# Reading a nanobody interface with a DUF4440 protein, edit by edit

The target, a DUF4440 domain-containing protein from Bacteroidota: MITKNDILTLENQLYEAMKSSNLQILDKLLHNDLLFIVPSGETITKEMDLETYRNGNLKIVELIPTVEQLNIIDDLAVITLKMKLKGNYNSQPFEAQYRYIRFWKNFSDGIKVVGGSGISI

The starting binder, a nanobody (VHH): EVQLLESGGGEVQPGGSLRLSCAASGFDVSNYFMSWYRQAPGKQREWVSTILPGGSTNYAESVKGRFTISRDNAKNTLYLQMSSLRAEDTAVYYCATIFGGSSAGLLGEPLYWGQGTLVTVKP

A model of the two together, with the target as the first chain:
Amino acid sequence: MITKNDILTLENQLYEAMKSSNLQILDKLLHNDLLFIVPSGETITKEMDLETYRNGNLKIVELIPTVEQLNIIDDLAVITLKMKLKGNYNSQPFEAQYRYIRFWKNFSDGIKVVGGSGISI
Amino acid sequence: EVQLLESGGGEVQPGGSLRLSCAASGFDVSNYFMSWYRQAPGKQREWVSTILPGGSTNYAESVKGRFTISRDNAKNTLYLQMSSLRAEDTAVYYCATIFGGSSAGLLGEPLYWGQGTLVTVKP
């Protein structure tokens, strides 16, 4: 059974993979059928998720997560968090503050992100 | 200086077709998530379609099967081919570069906008 500590460890692995643009780790942590809704109304798939980090276009300088709530529901975890991001996208600086809901599910080959949504704050 | 310049809007009959163009300068369209948005009178701006740096495309449900997003990297131009146009497609259409979109990071906010081109589908 998955625990809150398992999810927090996976969240940190996700943040480190984002900061290093580690596509291999991101590919392992993201379920192939994930769906994620962004404020524009667009649904983000795993292909779009990975493409964000491909080819060195995104450079994260600062990533500060603040976990709000985390519930374990059998083999599913529901987490909400805030995140402060600073970095460069194609040499254009950005700063952002976001709030996410993210779902992790336990599978025979690991615990993976299966969906969620995010907003700007 | 980054600029996005839309063109190709106009009046069409229901069921008609139009191709919108977005000429880009100051960056290469192939390196960005490029999107079309639209804003109907009195409505909020809504997402229409996105093309990824790798070439994959995504569409809002309301336009799937009728609209096709594409780009010409040699001309540094983004396109939206619209067909089977309906009255509800009447809007100002904008192209935009967006940050990438991720379930764990960037949420796909527009970075630069064009000025828009008006599409009117006659009643």

The site spans helices, strands and loops of the target. The binder's CDR3 reaches a largely hydrophobic surface that includes target Leu14, Met18, Phe36, Tyr98 and Tyr100. CDR2 faces target Glu42, Met48 and Glu51, while CDR1 extends to the target loop carrying Tyr89 and Asn90.

Residues are numbered sequentially along each chain, without an antibody numbering scheme. All structures and binding outcomes here are computed from modelled interfaces, and none is measured.

## 1. L111V

If L111V is introduced, the prediction is a large impairment of binding relative to the start. Binder Leu111, late in CDR3, rests against target Gln92. Valine is shorter and branches closer to the backbone, so it may lose that contact or disturb the loop. The variant cannot be placed reliably on the target, which leaves both ideas untested.

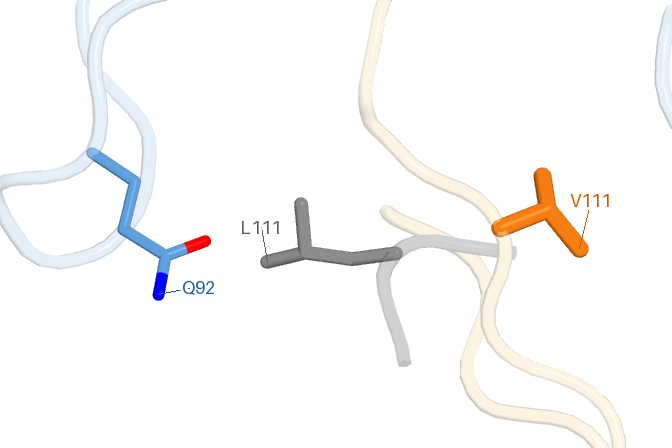
L111V beside target Gln92, with the old side chain gray, the new one orange and the target blue. Dashes in these pictures mark polar contacts in a single prediction; only those that persist from model to model count as bonds in the text.

## 2. N58Y

Upon N58Y, the complex is predicted to form far less readily. In CDR2, Asn58 hydrogen-bonds to target Glu42 and the backbone of target Thr43. Tyrosine instead bonds to target Glu47 and leans on target Met48, while binder Trp47 loses contact with target Ser40. The ring's new partners apparently fail to replace those lost.

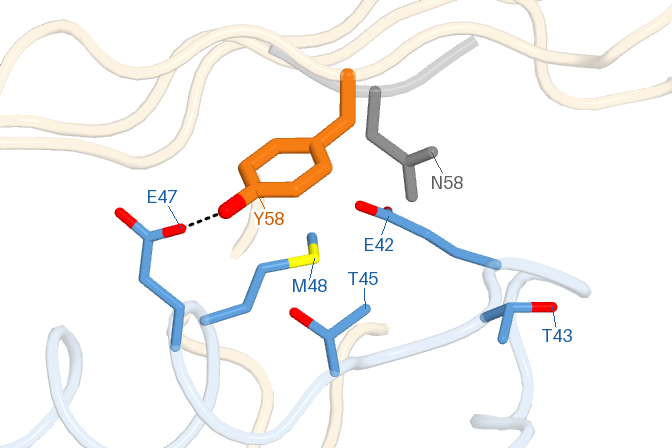
N58Y with target Glu42, Thr43, Glu47 and Met48.

## 3. A104D

With A104D, the binder is predicted to fall far below the best design so far, which is still the start. Ala104 of CDR3 tucks its methyl group against target Leu14 and Met18. The aspartate variant yields no dependable model, plausibly because burying a charge beside these hydrophobic side chains is costly.

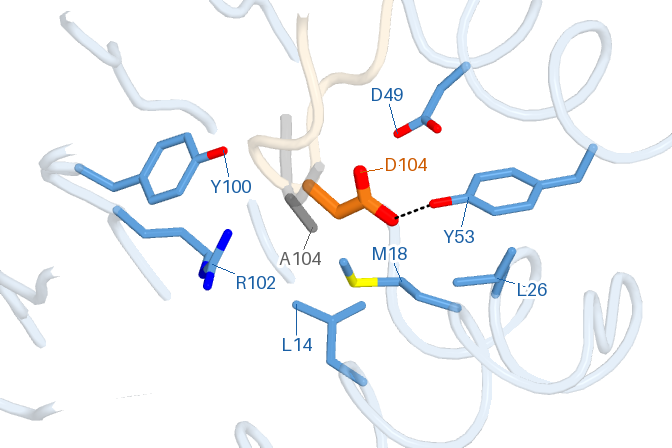
A104D among target Leu14, Met18, Asp49 and Tyr100.

## 4. E109L

If E109L is made, predicted binding is severely impaired. Glu109 of CDR3 hydrogen-bonds to target Tyr98 and Ser120 and also lies against that tyrosine. A leucine side chain cannot form such bonds, a likely reason for the loss, though its placement is too uncertain to inspect.

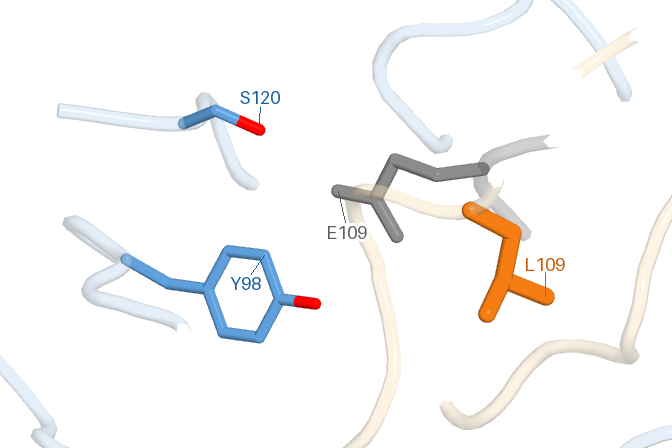
E109L beside target Tyr98 and Ser120.

## 5. L107I

Upon L107I, the complex is expected to form much less readily. Leu107 of CDR3 nestles among target Phe36, Val38, Pro39, Tyr98, Gly118 and Ile119. Isoleucine has the same size and similar hydrophobicity, yet gives no trustworthy bound arrangement. This suggests that the pocket is sensitive to where a side chain branches.

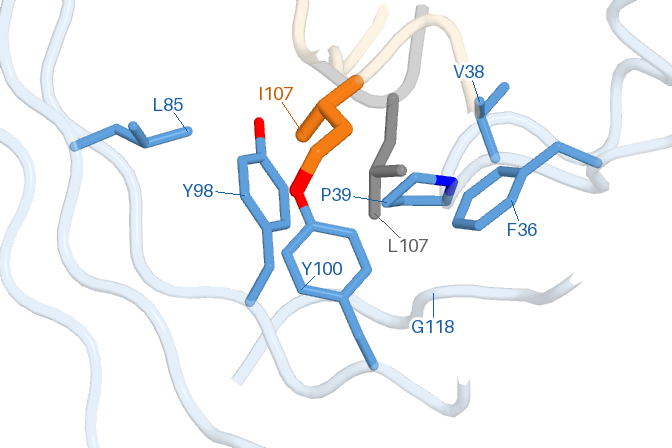
L107I among target Phe36, Val38, Pro39 and Tyr98.

## 6. G100N

Carrying G100N, the binder is predicted to underperform the best design so far by a wide margin. Gly100 of CDR3 only grazes target Thr52 and Tyr89, and the asparagine variant has no reliable position on the target. A polar amide may be hard to accommodate here, but the contacts do not establish a cause.

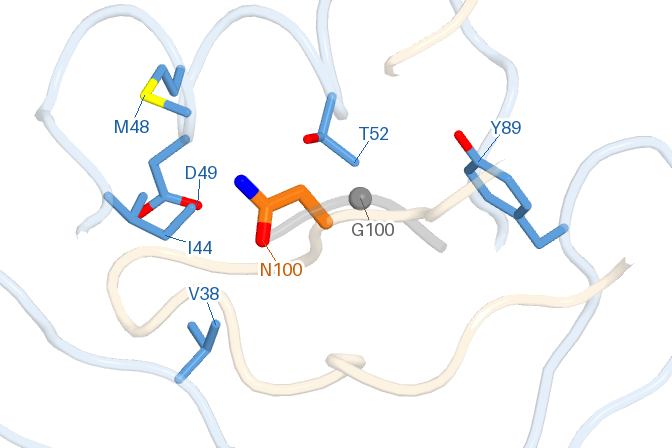
G100N near target Met48, Asp49, Thr52 and Tyr89.

## 7. L107R

If L107R is introduced, the computed verdict is a large impairment. The edit replaces the CDR3 leucine held by target Phe36, Val38 and their neighbours with a long, charged side chain, and the modelled complex becomes unreliable. Like isoleucine, arginine probably fits the pocket poorly, with the added cost of taking a charge out of water.

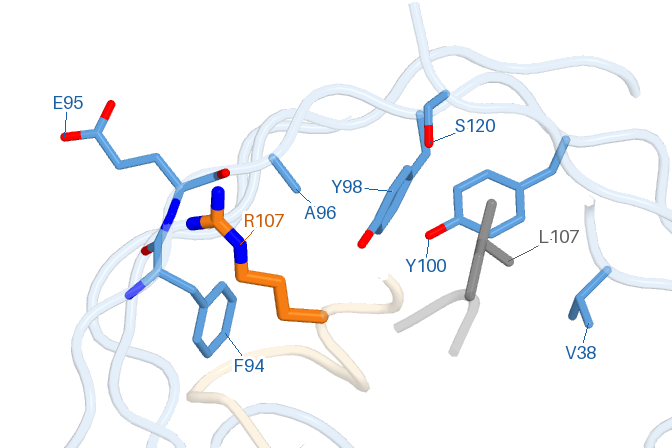
L107R laid onto the earlier design's pose, near target Val38, Phe94, Tyr98 and Tyr100.

## 8. G101F

Upon G101F, the complex is predicted to form more readily. Gly101 of CDR3 offers only a backbone hydrogen bond to target Thr52. Phenylalanine keeps that bond and sets its ring against target Val38, Glu42, Ile44 and Met48. The gain probably comes from covering a mostly hydrophobic patch that glycine leaves open. G101F is carried forward in the new best design so far.

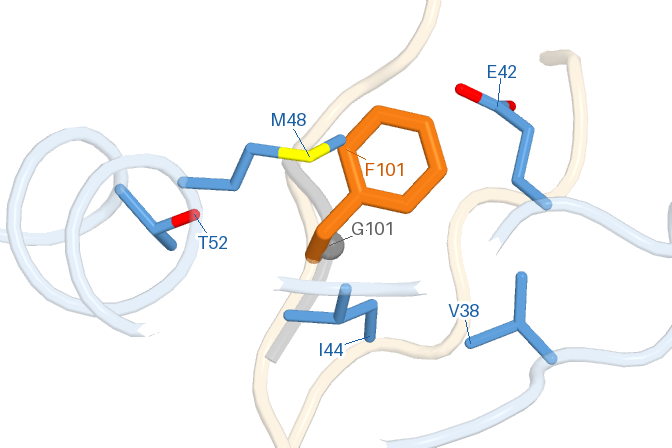
G101F with target Val38, Glu42, Ile44, Met48 and Thr52.

## 9. F33Y

With F33Y added, the binder is expected to underperform the G101F design. Phe33 of CDR1 lies against target Glu51 and Thr52. Tyrosine retains both contacts and adds hydrogen bonds to target Thr52 and the backbone of target Met48.

Elsewhere, binder Asn58 gains a bond to target Glu42, while binder Ala104 loses a backbone bond to target Tyr100. That loss, or the cost of stripping water from the new hydroxyl, may outweigh the additions.

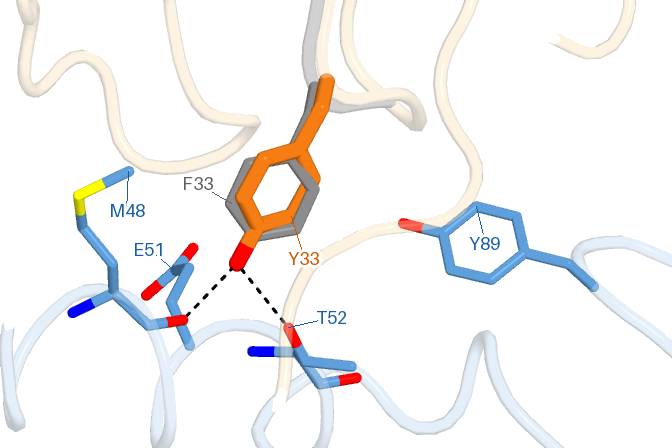
F33Y beside target Met48, Glu51, Thr52 and Tyr89.

## 10. N58T

If N58T is made, predicted binding is impaired. In the model of the G101F design, binder Asn58 merely brushes target Met48, without the hydrogen bonds it makes in the starting model. Threonine forms a bond to target Glu42, which looks like a gain, so the contacts do not explain this result.

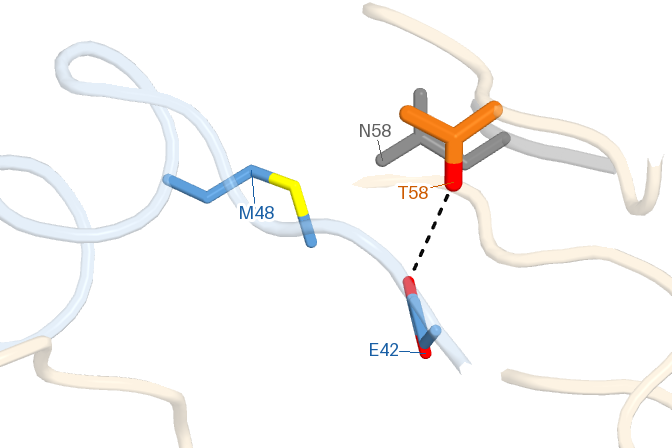
N58T with target Glu42 and Met48.

## 11. Y32W/L52M

Upon Y32W/L52M, the complex is expected to form more readily. In CDR1, Trp32 keeps the tyrosine's contacts with target Tyr89 and Asn90, and its larger ring also reaches target Gln92. In CDR2, Met52 meets target Glu47, Met48 and Glu51, just as leucine does.

Binder Phe33 gains contact with target Tyr89, and binder Asn58 again bonds to target Glu42 and the Thr43 backbone, although binder Leu106 parts from target Leu58. The broader ring or the more flexible methionine could be responsible, since neither is tested alone. Both edits join G101F in the best design so far.

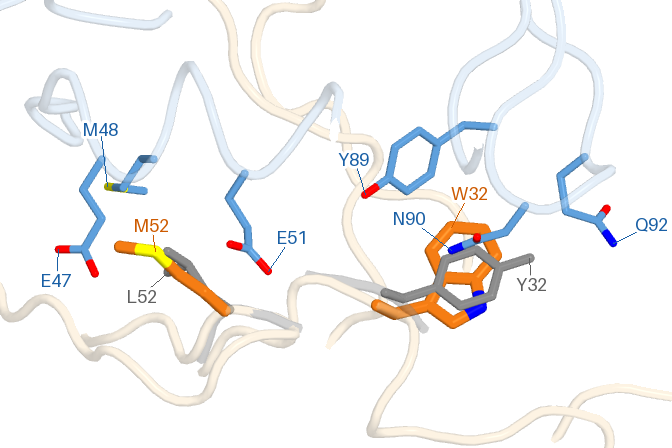
Y32W/L52M with target Glu47, Met48, Glu51, Tyr89, Asn90 and Gln92.

## 12. T50Y

The T50Y variant is predicted to greatly underperform the best design so far. Thr50 of CDR2 hydrogen-bonds to target Glu42, and tyrosine trades that bond for contact with target Met48. In the binder's framework, Trp47 also loses its bond to target Glu42, and Tyr37 separates from target Ser40. Despite some new CDR3 contacts, the bulky ring seems to disrupt a closely fitted polar cluster.

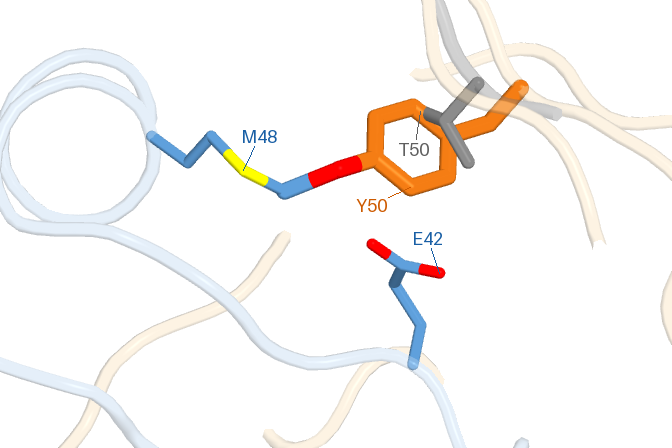
T50Y beside target Glu42 and Met48.

## 13. G100S

If G100S is introduced, the prediction is weaker binding. Where binder Gly100 hardly meets target Thr52 and Tyr89, serine presses against both and hydrogen-bonds to the threonine. Binder Leu106 gains contact with target Tyr98, but binder Leu107 loses target Tyr100. Together with G100N, this suggests that a polar side chain is unwelcome here, even when it finds a partner.

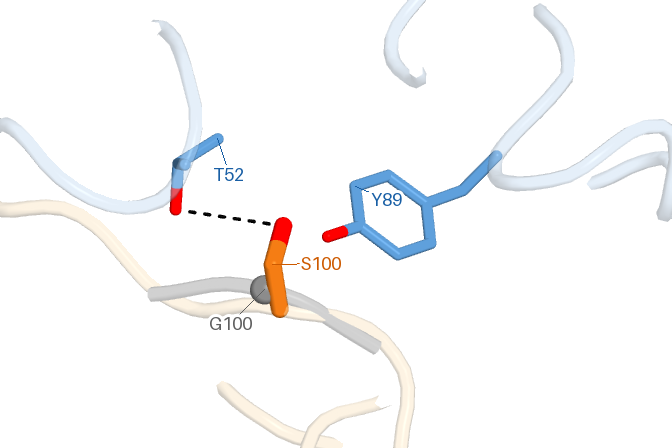
G100S beside target Thr52 and Tyr89.

## 14. E109S

Upon E109S, the complex is predicted to form far less readily. Serine only skims target Tyr98 and Ser120, the hydrogen-bond partners of binder Glu109. Binder Phe99 also loses contact with target Gln92, and binder Ala104 its backbone bond to target Tyr100. Since both leucine and serine fare badly, the position appears to need reach and polarity together.

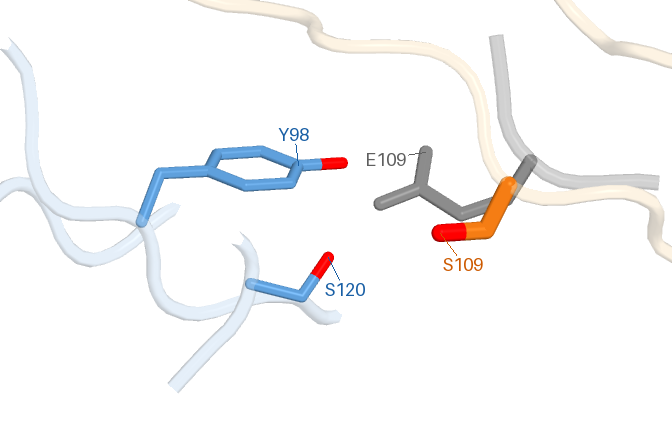
E109S with target Tyr98 and Ser120.

## 15. A104D/L106D

With A104D/L106D, predicted binding falls far below that of the best design so far. Both CDR3 residues normally make hydrophobic contacts, Ala104 with target Leu14 and Met18, and Leu106 with target Leu85 and Phe94. Two carboxylates presumably suit these surfaces poorly, and no credible complex emerges. A104D alone is already very damaging in the starting design, so the share due to L106D is unknown.

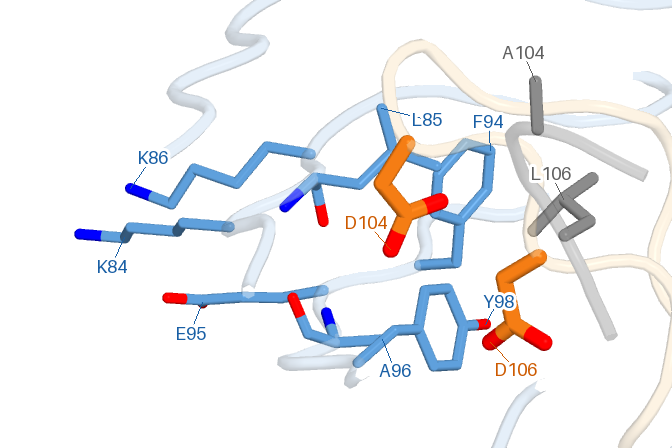
A104D/L106D laid onto the earlier design's pose, near target Leu85, Phe94 and Tyr98.

## 16. L106M

If L106M is made, predicted binding is about unchanged. Binder Leu106 touches target Leu85 and Phe94, whereas methionine touches target Leu58, Tyr89 and Phe94. Binder Glu109 meanwhile loses its bond to target Ser120. One hydrophobic side chain seems able to stand in for another here, but without a clear gain, leucine stays.

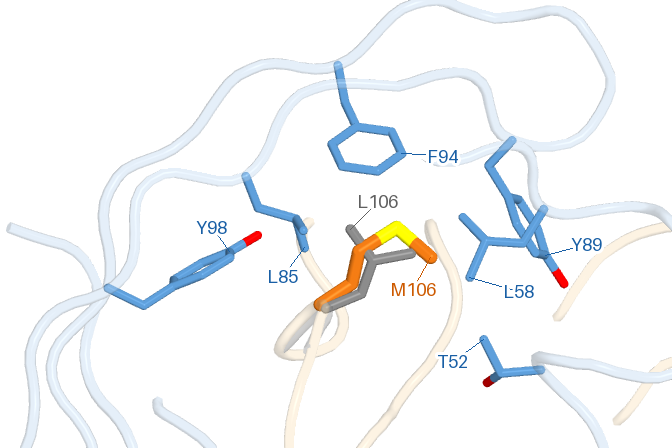
L106M among target Leu58, Leu85, Tyr89 and Phe94.

## 17. G100P

Upon G100P, the complex is predicted to form more readily. Proline settles against target Thr52 and Tyr89, which glycine scarcely reaches. Binder Asn31 gains a backbone bond to target Tyr89, and binder Asn58 and Leu106 gain contacts with target Glu42 and Tyr98, respectively. In exchange, binder Pro53, Ser56 and Phe101 lose their respective interactions with target Glu51, Glu47 and Val38.

Serine reaches the same two target residues and fares worse, so contact alone cannot be the reason. Unlike serine or asparagine, proline adds no polar group and restricts the backbone, perhaps holding CDR3 in a suitable shape. G100P is carried forward.

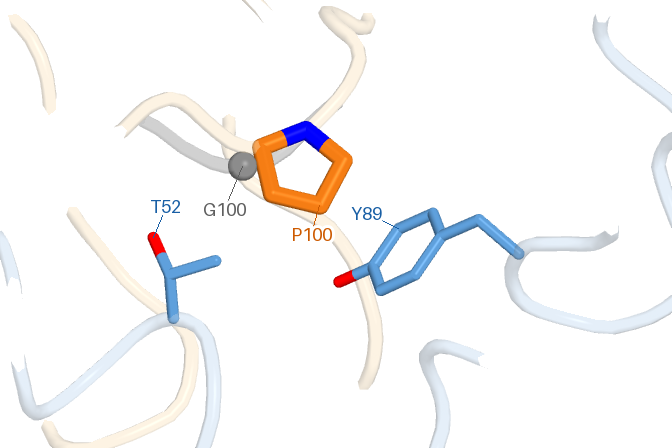
G100P beside target Thr52 and Tyr89.

## 18. S102N

Carrying S102N, the binder is expected to underperform the best design so far. Ser102 of CDR3 touches and hydrogen-bonds to target Tyr53. Asparagine does the same and adds contact with target Asp49. However, binder Asn31 loses its backbone bond to target Tyr89, and binder Phe33 pulls away from target Thr52 and Tyr89. The larger side chain may shift the binder enough to loosen CDR1.

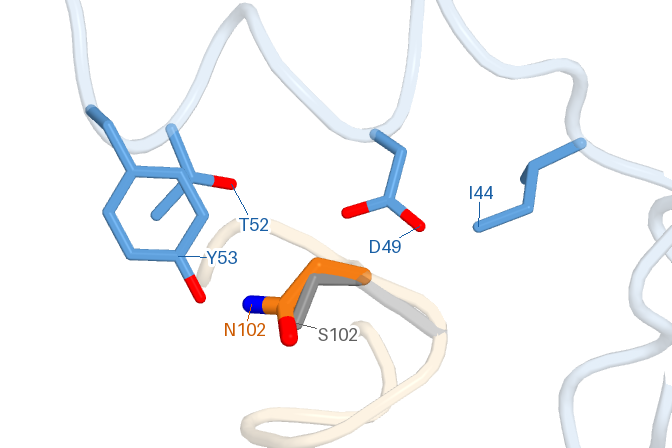
S102N with target Ile44, Asp49, Thr52 and Tyr53.

## The best design overall

The top-ranked design carries Y32W/L52M/G100P/G101F and is predicted to bind far better than the start, with a confidently modelled interface.

Its sequence: EVQLLESGGGEVQPGGSLRLSCAASGFDVSNWFMSWYRQAPGKQREWVSTIMPGGSTNYAESVKGRFTISRDNAKNTLYLQMSSLRAEDTAVYYCATIFPFSSAGLLGEPLYWGQGTLVTVKP

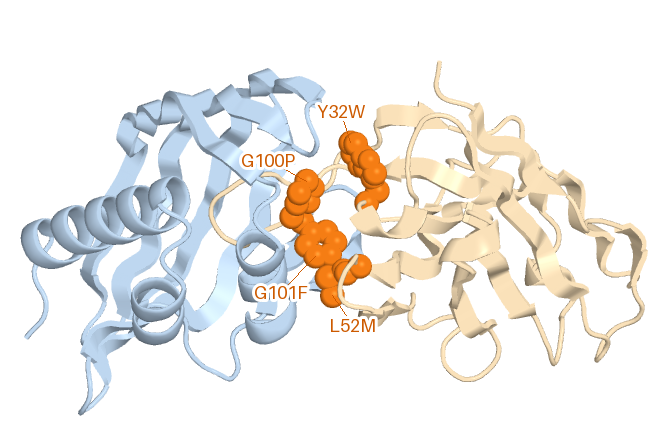
The whole final complex, with the target pale blue, the binder pale orange and the side chains that differ from the start as orange spheres.

## What this target wants from a binder

The predictions favor a closely fitted CDR3, which carries much of the interface. Its preferred residues are proline at 100, phenylalanine at 101 against target Ile44 and Met48, a small serine at 102 and alanine at 104. Leucine is favored at binder positions 107 and 111, while 106 accepts leucine or methionine. Binder position 109 does best with glutamate, whose long polar side chain reaches target Tyr98 and Ser120.

Outside CDR3, the predictions favor keeping the compact polar Thr50 and Asn58 of the binder, which join framework Trp47 around target Glu42. They also prefer phenylalanine to tyrosine at binder position 33, and favor binder Trp32 and Met52 as a pair.

The edits to avoid, by the same predictions, put charge at binder positions 104 or 107, polar side chains at 100, or bulky rings at 50 or 58. Even swapping binder Leu107 or Leu111 for a similar β-branched residue is costly. An extra hydrogen bond is no assurance of better predicted binding, as F33Y, N58T and G100S each add one and still rank lower.